# Fitting a minibinder to thiol peroxidase

How does a small protein hold on to a surface where oily side chains lie among charges and exposed backbone? Covering the oily ones releases water, but each polar group buried along the way needs a new partner. That was the problem posed by this site on bacterial thiol peroxidase.

The target sequence: MTERTGITSIKGNPLTLLGEEIKVGQKAPNFKVRTGLAPNTEITLDSSKGKVRVFNVVPSLDTGVCEAQTIRFNEEAVKLGDGVEIMTVSMDLPPAQGRFCGHQLKGAAKIKMASDYAEKSFAMNYGILLKEWQVCGRGVFVVDKNDTVKYVQYCPKIEEQPDFDKALQAIKSLL

The starting binder, 65 residues long: MEFDPGFSLFSYEDLLENADPDDPDYQELLRVYRALKRGEGGFDENLLRLIELASRIKRKTFPDI

Structure prediction before any mutation:
Amino acid sequence: MTERTGITSIKGNPLTLLGEEIKVGQKAPNFKVRTGLAPNTEITLDSSKGKVRVFNVVPSLDTGVCEAQTIRFNEEAVKLGDGVEIMTVSMDLPPAQGRFCGHQLKGAAKIKMASDYAEKSFAMNYGILLKEWQVCGRGVFVVDKNDTVKYVQYCPKIEEQPDFDKALQAIKSLL
Amino acid sequence: MEFDPGFSLFSYEDLLENADPDDPDYQELLRVYRALKRGEGGFDENLLRLIELASRIKRKTFPDI
Repeated sequence: MTERTGITSIKGNPLTLLGEEIKVGQKAPNFKVRTGLAPNTEITLDSSKGKVRVFNVVPSLDTGVCEAQTIRFNEEAVKLGDGVEIMTVSMDLPPAQGRFCGHQLKGAAKIKMASDYAEKSFAMNYGILLKEWQVCGRGVFVVDKNDTVKYVQYCPKIEEQPDFDKALQAIKSLL
Repeated sequence: MEFDPGFSLFSYEDLLENADPDDPDYQELLRVYRALKRGEGGFDENLLRLIELASRIKRKTFPDI
């Protein structure tokens, strides 16, 4: 698997991304992520067919920067309406993601949560798997209704929020 | 559903490398993790405890994430 250095870091310490870099204009890779521990909870790219997709990618929902990122996208999802699906992707087990929705989103989630714990197919196919921690890095991907990638951010500093303004600009340009 | 030993608990290994081993939450997390791997006790109860303990430890161990 391709190892990419010099892309992301934590407090000045380099981290390694595994997988190929996703570029604007390419076909969005498929994935198999899960909303529960049972096999019939699988979600793929086609599960959101007909919508603009936003992948809100975080290392773990149990940490403060990830929590704030996800709350912000939930707030924006309310404003953006039904033509957009925002899906949070992390390696947290599906019951842990459910706990986050209940506690941190107060059971009022507009966004989806999906876990890449079982196969890591999202993290590998989107080139956002952290070699050292075996979780996702921080990032945002926007995919249009035709499965074309329109926005990509691999966050250069794990401790900082993504560029919400640029992500939102890309999303709104597709509506 | 039974706890699958093949599940990646990569966050547990990260916590072992970075968390304070004298933290009572760490010792309880390790105990619950082992119980789940061995199929001991109630699965749902132990899984919920694992999730809560890991959440508390992650917030302490990774304040910048």

All structures and outcomes here were predicted by a structural model, so they are plausible but unmeasured. Every edit was made in the binder, and each variant was compared with the current lead, initially the starting design.

## The helices and the tail

Under L9M/L47F, the interface was predicted to become weaker. Binder Leu9, in helix 1, had no lasting contact, while Leu47, in helix 3, grazed target Leu37, Leu93 and Pro95. The variant could not be placed reliably, leaving the cause open.

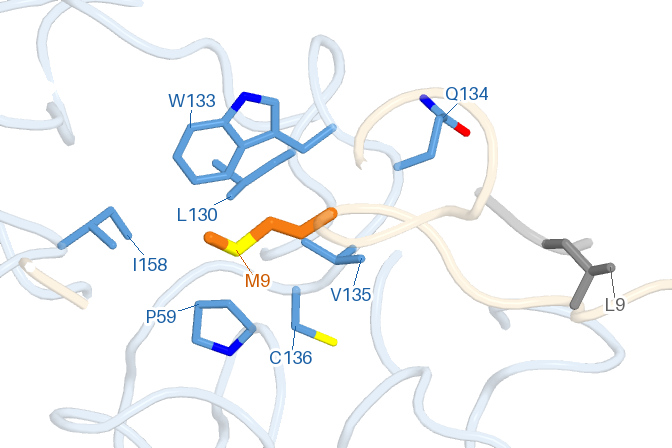
L9M on the earlier pose near target Trp133 and Val135, with the old side chain gray, the new one orange and target residues blue. These views use one predicted model apiece and draw its polar contacts as dashes; the text goes by what most predictions agree on, which may be fewer bonds.

Judged against the current lead, K58Y/I65L conferred greatly diminished predicted binding. Binder Lys58, in helix 3, had paired with target Asp62 and Asp92, and the binder's terminal Ile65 had nestled against target Pro59, Thr63, Trp133 and Ile158. No dependable pose emerged, but lost charge or altered shape could have been responsible.

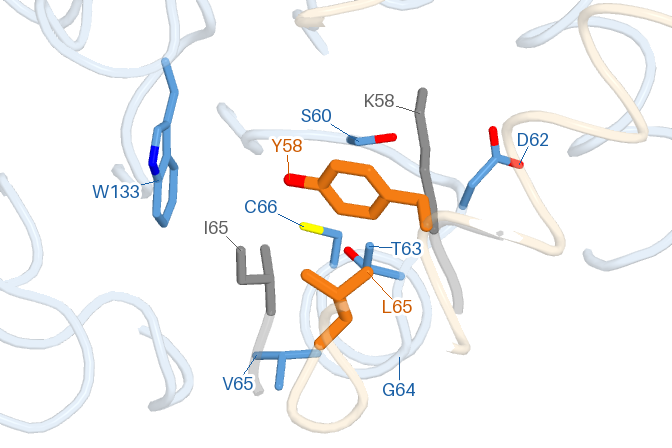
K58Y/I65L on the earlier pose, with target Asp62, Thr63 and Trp133.

Our model suggested that F7Q/L48D enhanced recognition of the target, and both edits were kept. Binder position 7, in helix 1, gave up its packing against target Tyr117, position 48 in helix 3 stayed out of steady contact, and polar links to target Arg99 disappeared. These contacts did not explain the gain.

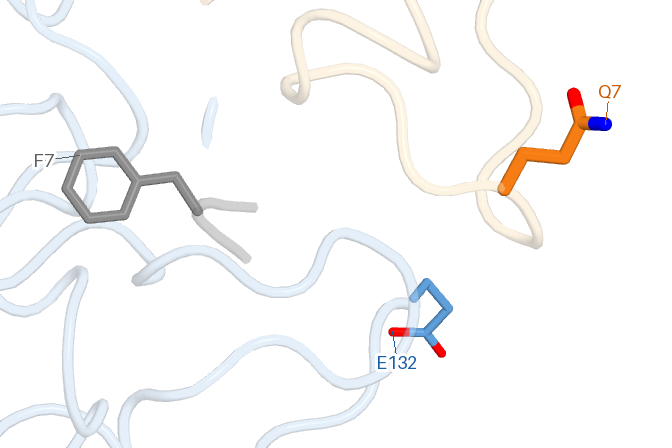
F7Q near target Glu132, with the old binder laid onto the new pose.

In summary, F3V/F10V was a predicted setback. Binder position 3, in the opening loop, had no steady partner either way. In helix 1, Phe10 had leaned on target Trp133 and Val135, and the shorter valine lost those contacts, a plausible cost.

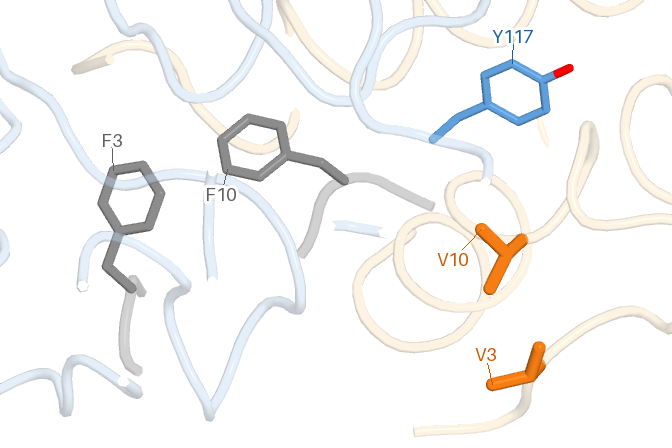
F3V/F10V and target Tyr117, with the old binder laid onto the new pose.

## Helix 3 opposite target Arg99

One would have expected G6L/E52Y to bind more weakly than the current lead. Binder position 6 remained without a partner, and Tyr52 lay against target Arg99 as glutamate had. Removing a negative charge beside that arginine may have hurt.

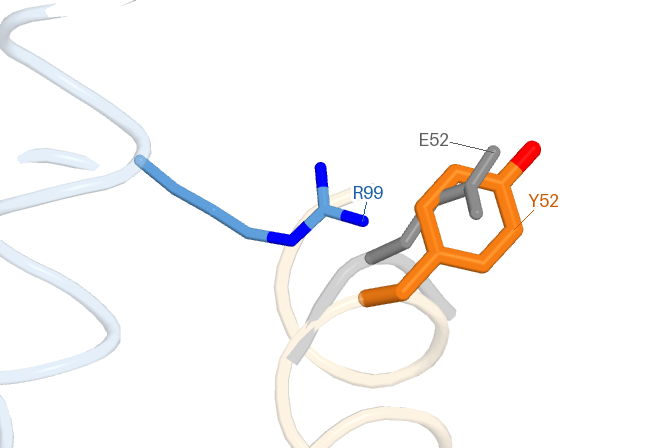
E52Y beside target Arg99.

I51T/S55R, by prediction, rendered the binder more potent at binding, and it became the current lead. Binder Thr51 preserved the packing against target Pro95 and Ala96. Binder Arg55 traded serine's hydrogen bond to target Asp62 for a salt bridge with Glu67 and contact with Gln104. Meanwhile, binder Asp48 and Glu52 paired with target Arg99, so better charge matching may have contributed.

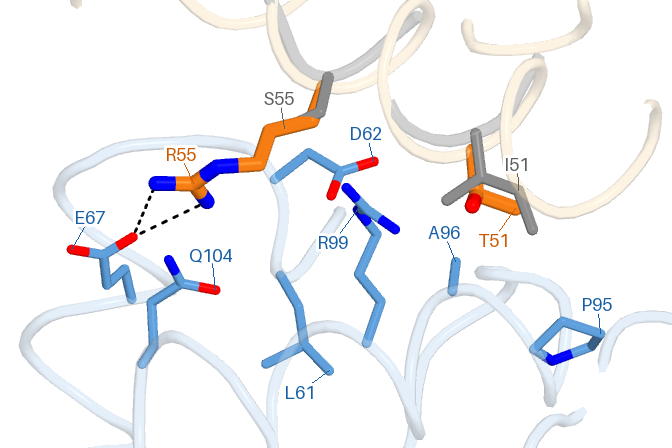
I51T/S55R with target Asp62, Glu67, Pro95, Ala96 and Gln104.

## Around target Leu93 and Trp133

Under Q7V/F10R/D14Y/L47I, the modelled interface became far stronger, and all four edits were carried forward. In helix 1, Tyr14 spread across target Glu132, Trp133 and Gln134, where aspartate had held nothing. Binder position 10 moved from target Val135 to Gln134, while binder Val7 kept a backbone hydrogen bond to target Lys120. Binder Ile47 extended leucine's contact with target Pro95 to Leu37 and Leu93.

The pose also shifted, bringing hydrogen bonds from binder Tyr12 to the backbone of target Leu93 and from binder Thr51 to target Arg99. Broader packing probably helped, though no single edit could claim the credit.

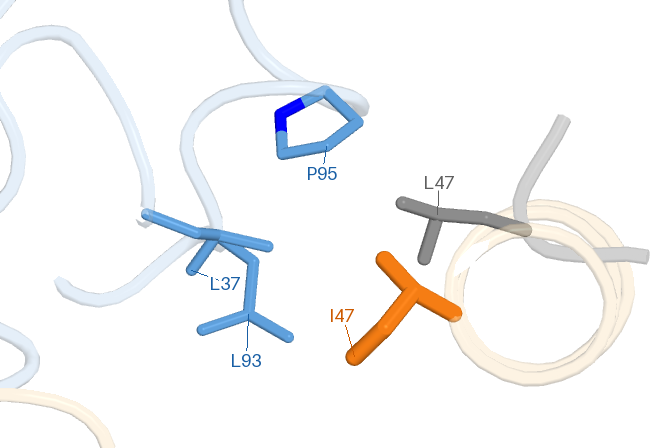
L47I with target Leu37, Leu93 and Pro95.

Set against the current lead, Y12F/D44P conferred much poorer computed binding. Binder Phe12 still touched target Leu93 but lacked the hydroxyl that had bonded to its backbone. Binder position 44 had no steady contact before or after, although proline could have strained helix 3.

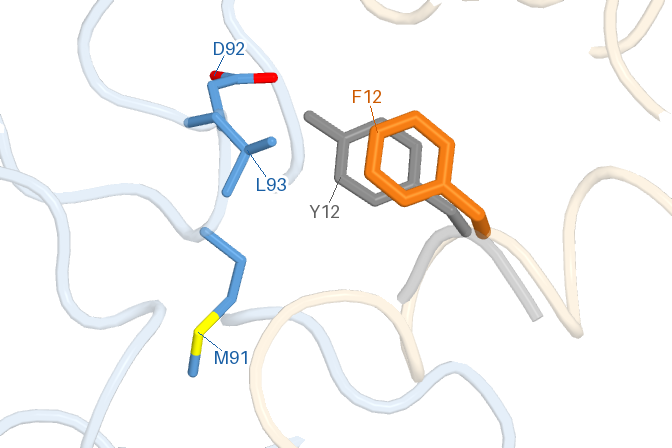
Y12F with target Met91, Asp92 and Leu93.

## The charged and polar patches

The model suggested that V7F/S11A/T51L/K58R scarcely affected recognition, so the current lead stayed. Binder Phe7 added packing against target Ala118, Glu119 and Lys120, while position 11 remained marginal. Binder Leu51 gained packing but lost the hydrogen bond to target Arg99, and binder Arg58 preserved lysine's salt bridges. Gains and losses may have cancelled.

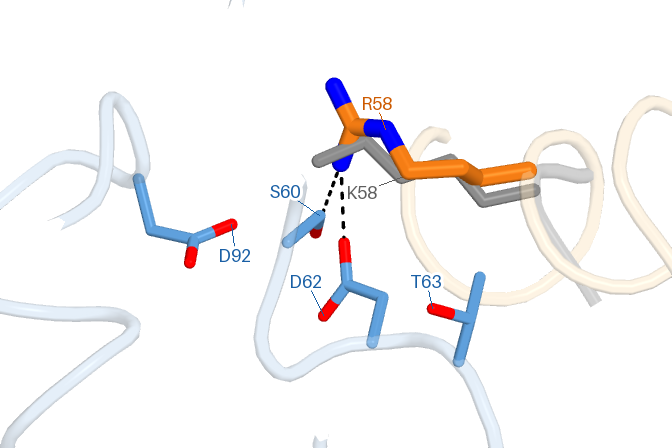
K58R with target Ser60, Asp62, Thr63 and Asp92.

The verdict on V7P/D48E was a neutral change in predicted binding, and neither edit was kept. Binder Pro7 retained the bond to target Lys120, consistent with its coming from the backbone. Binder Glu48, like the aspartate, only brushed target Arg99.

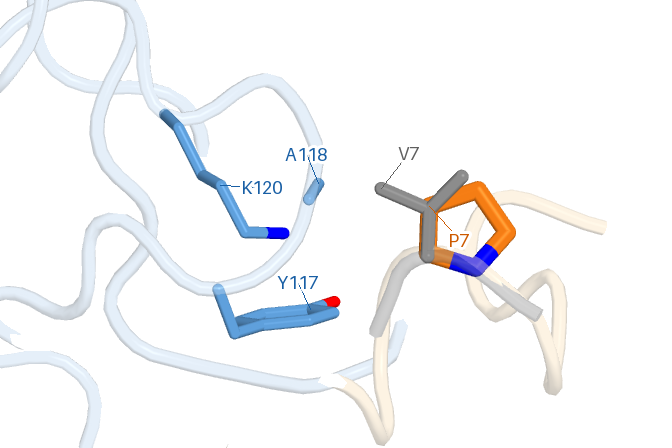
V7P with target Tyr117, Ala118 and Lys120.

The E2M/A54P variant was expected to bind far more weakly. Binder Glu2, in the opening loop, had formed a salt bridge with target Arg34 despite nearby acids, whereas methionine found no partner. Binder position 54 still skimmed target Asp62, but proline may have distorted helix 3. Binder Tyr12 also lost its hydrogen bond.

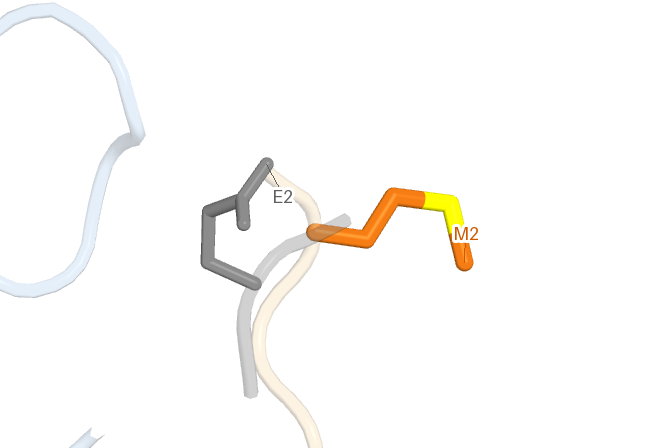
E2M, with the old binder laid onto the new pose and no target residue near enough to draw.

S8D/L9M/F43L/R59K appeared, in the model, to render the binder much less potent. Binder Asp8 loosened serine's contact with target Tyr117, while the binder's Met9 and Leu43 lost touch with target Leu93 and Leu37, respectively. Binder Lys59 kept arginine's salt bridge to target Glu67, so thinner packing and the loss of binder Tyr12's hydrogen bond seemed likelier causes.

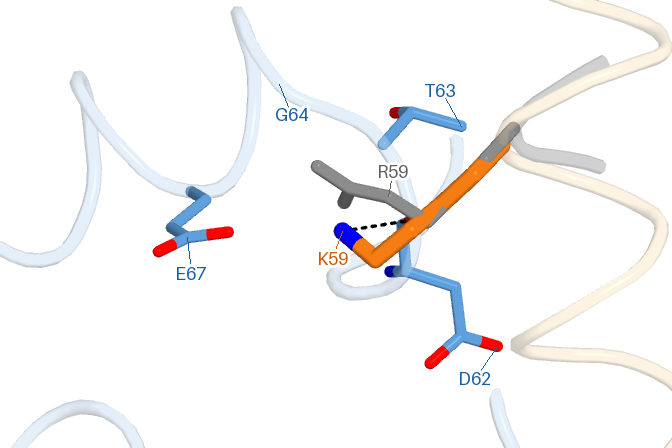
R59K with target Asp62, Thr63, Gly64 and Glu67.

With N18I/R55Y, the computed interface became weaker. Binder position 18, in helix 1, lost a faint contact with target Trp133. Binder Tyr55 still rested on target Asp62, but without the positive charge that presumably suited this acidic patch.

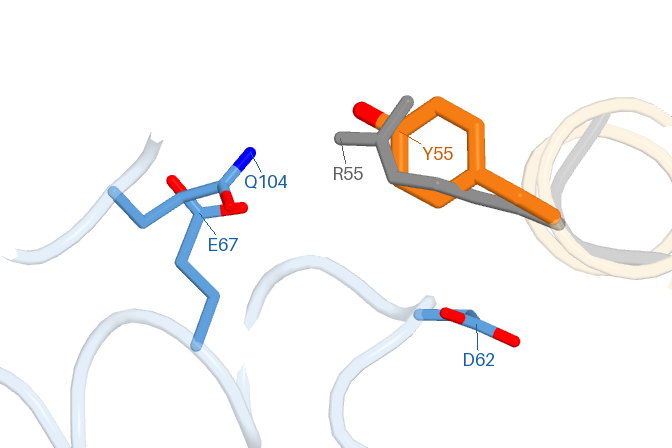
R55Y with target Asp62, Glu67 and Gln104.

Compared with the current lead, I47L/R59K conferred diminished predicted binding. Binder Leu47 let go of target Leu93, and this time binder Lys59 missed the salt bridge to target Glu67. Either loss may have outweighed new contacts from the binder's opening loop.

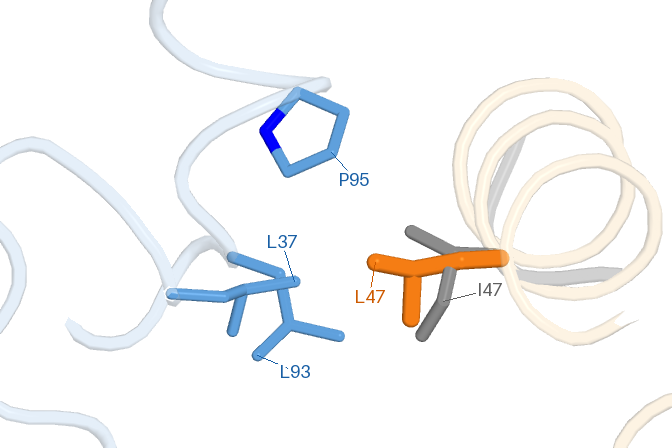
I47L with target Leu37, Leu93 and Pro95.

## The pocket around the tail

Our model suggested that F62I/I65L severely hindered recognition. In the binder's tail, position 62 left target Trp133 for Thr63, while binder Leu65 kept all of isoleucine's partners. Lost aromatic packing or a subtler mismatch of shape could have been the cause.

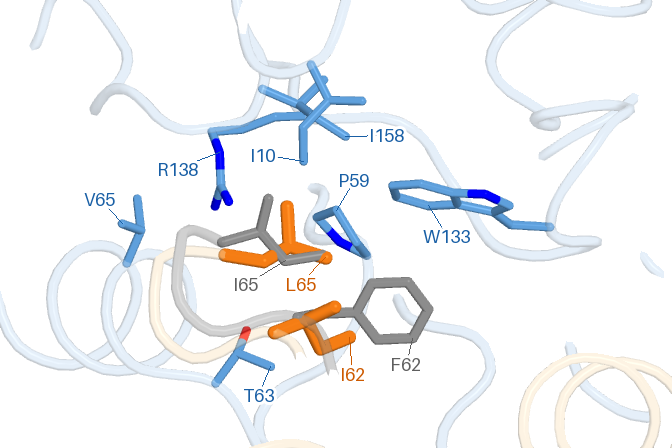
F62I/I65L with target Pro59, Thr63, Trp133 and Ile158.

In short, V7D/I65R was a large predicted setback. Binder Val7 had bonded through its backbone to target Lys120, and binder Ile65 had occupied a largely nonpolar pocket beside target Arg138. Another arginine would plausibly fit badly there, but the variant had no trustworthy pose to show it.

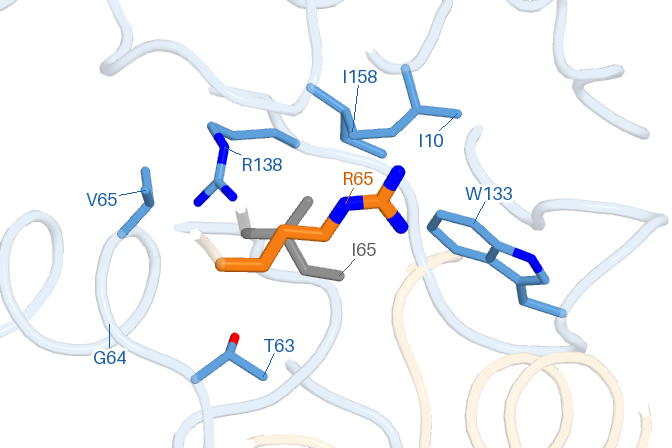
I65R on the earlier pose, with target Thr63, Trp133, Arg138 and Ile158.

## What the target wants

The best design came from Q7V/F10R/D14Y/L47I and was predicted to bind far better than the start. Altogether, it carried F7V/F10R/D14Y/L47I/L48D/I51T/S55R.

Its sequence: MEFDPGVSLRSYEYLLENADPDDPDYQELLRVYRALKRGEGGFDENIDRLTELARRIKRKTFPDI

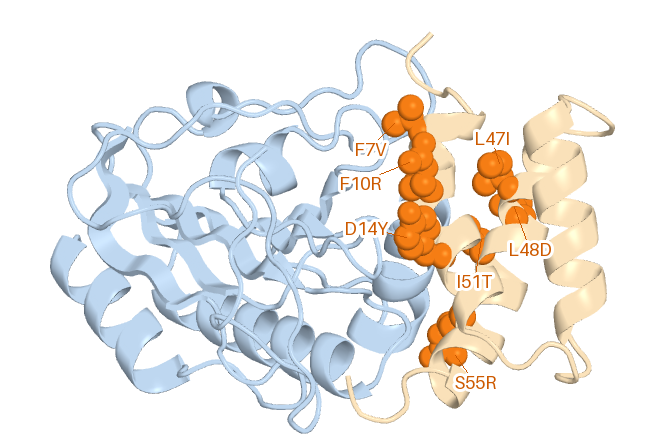
The final complex, with the target pale blue, the binder pale orange and side chains that differ from the start as orange spheres.

Because edits always came in groups, preferences at single positions remained inferences. Around target Leu37, Leu93 and Pro95, the predictions favored nonpolar packing from binder Phe43 and Ile47, with Tyr12 offering its hydroxyl to the target backbone. Near target Trp133, they favored the binder's aromatic Tyr14 and Phe62, and a terminal Ile65 whose backbone bonded to target Thr63, Val65, Cys66 and Arg138.

They also favored positive side chains at binder positions 55, 58 and 59, facing target Asp62, Glu67 and Asp92, and acids at positions 2 and 64, facing target Arg34 and Lys11. Binder position 7 tolerated several uncharged side chains. The predictions argued against putting proline in helix 3, stripping those charges, removing binder Tyr12's hydroxyl, or replacing its Ile65 with leucine or arginine.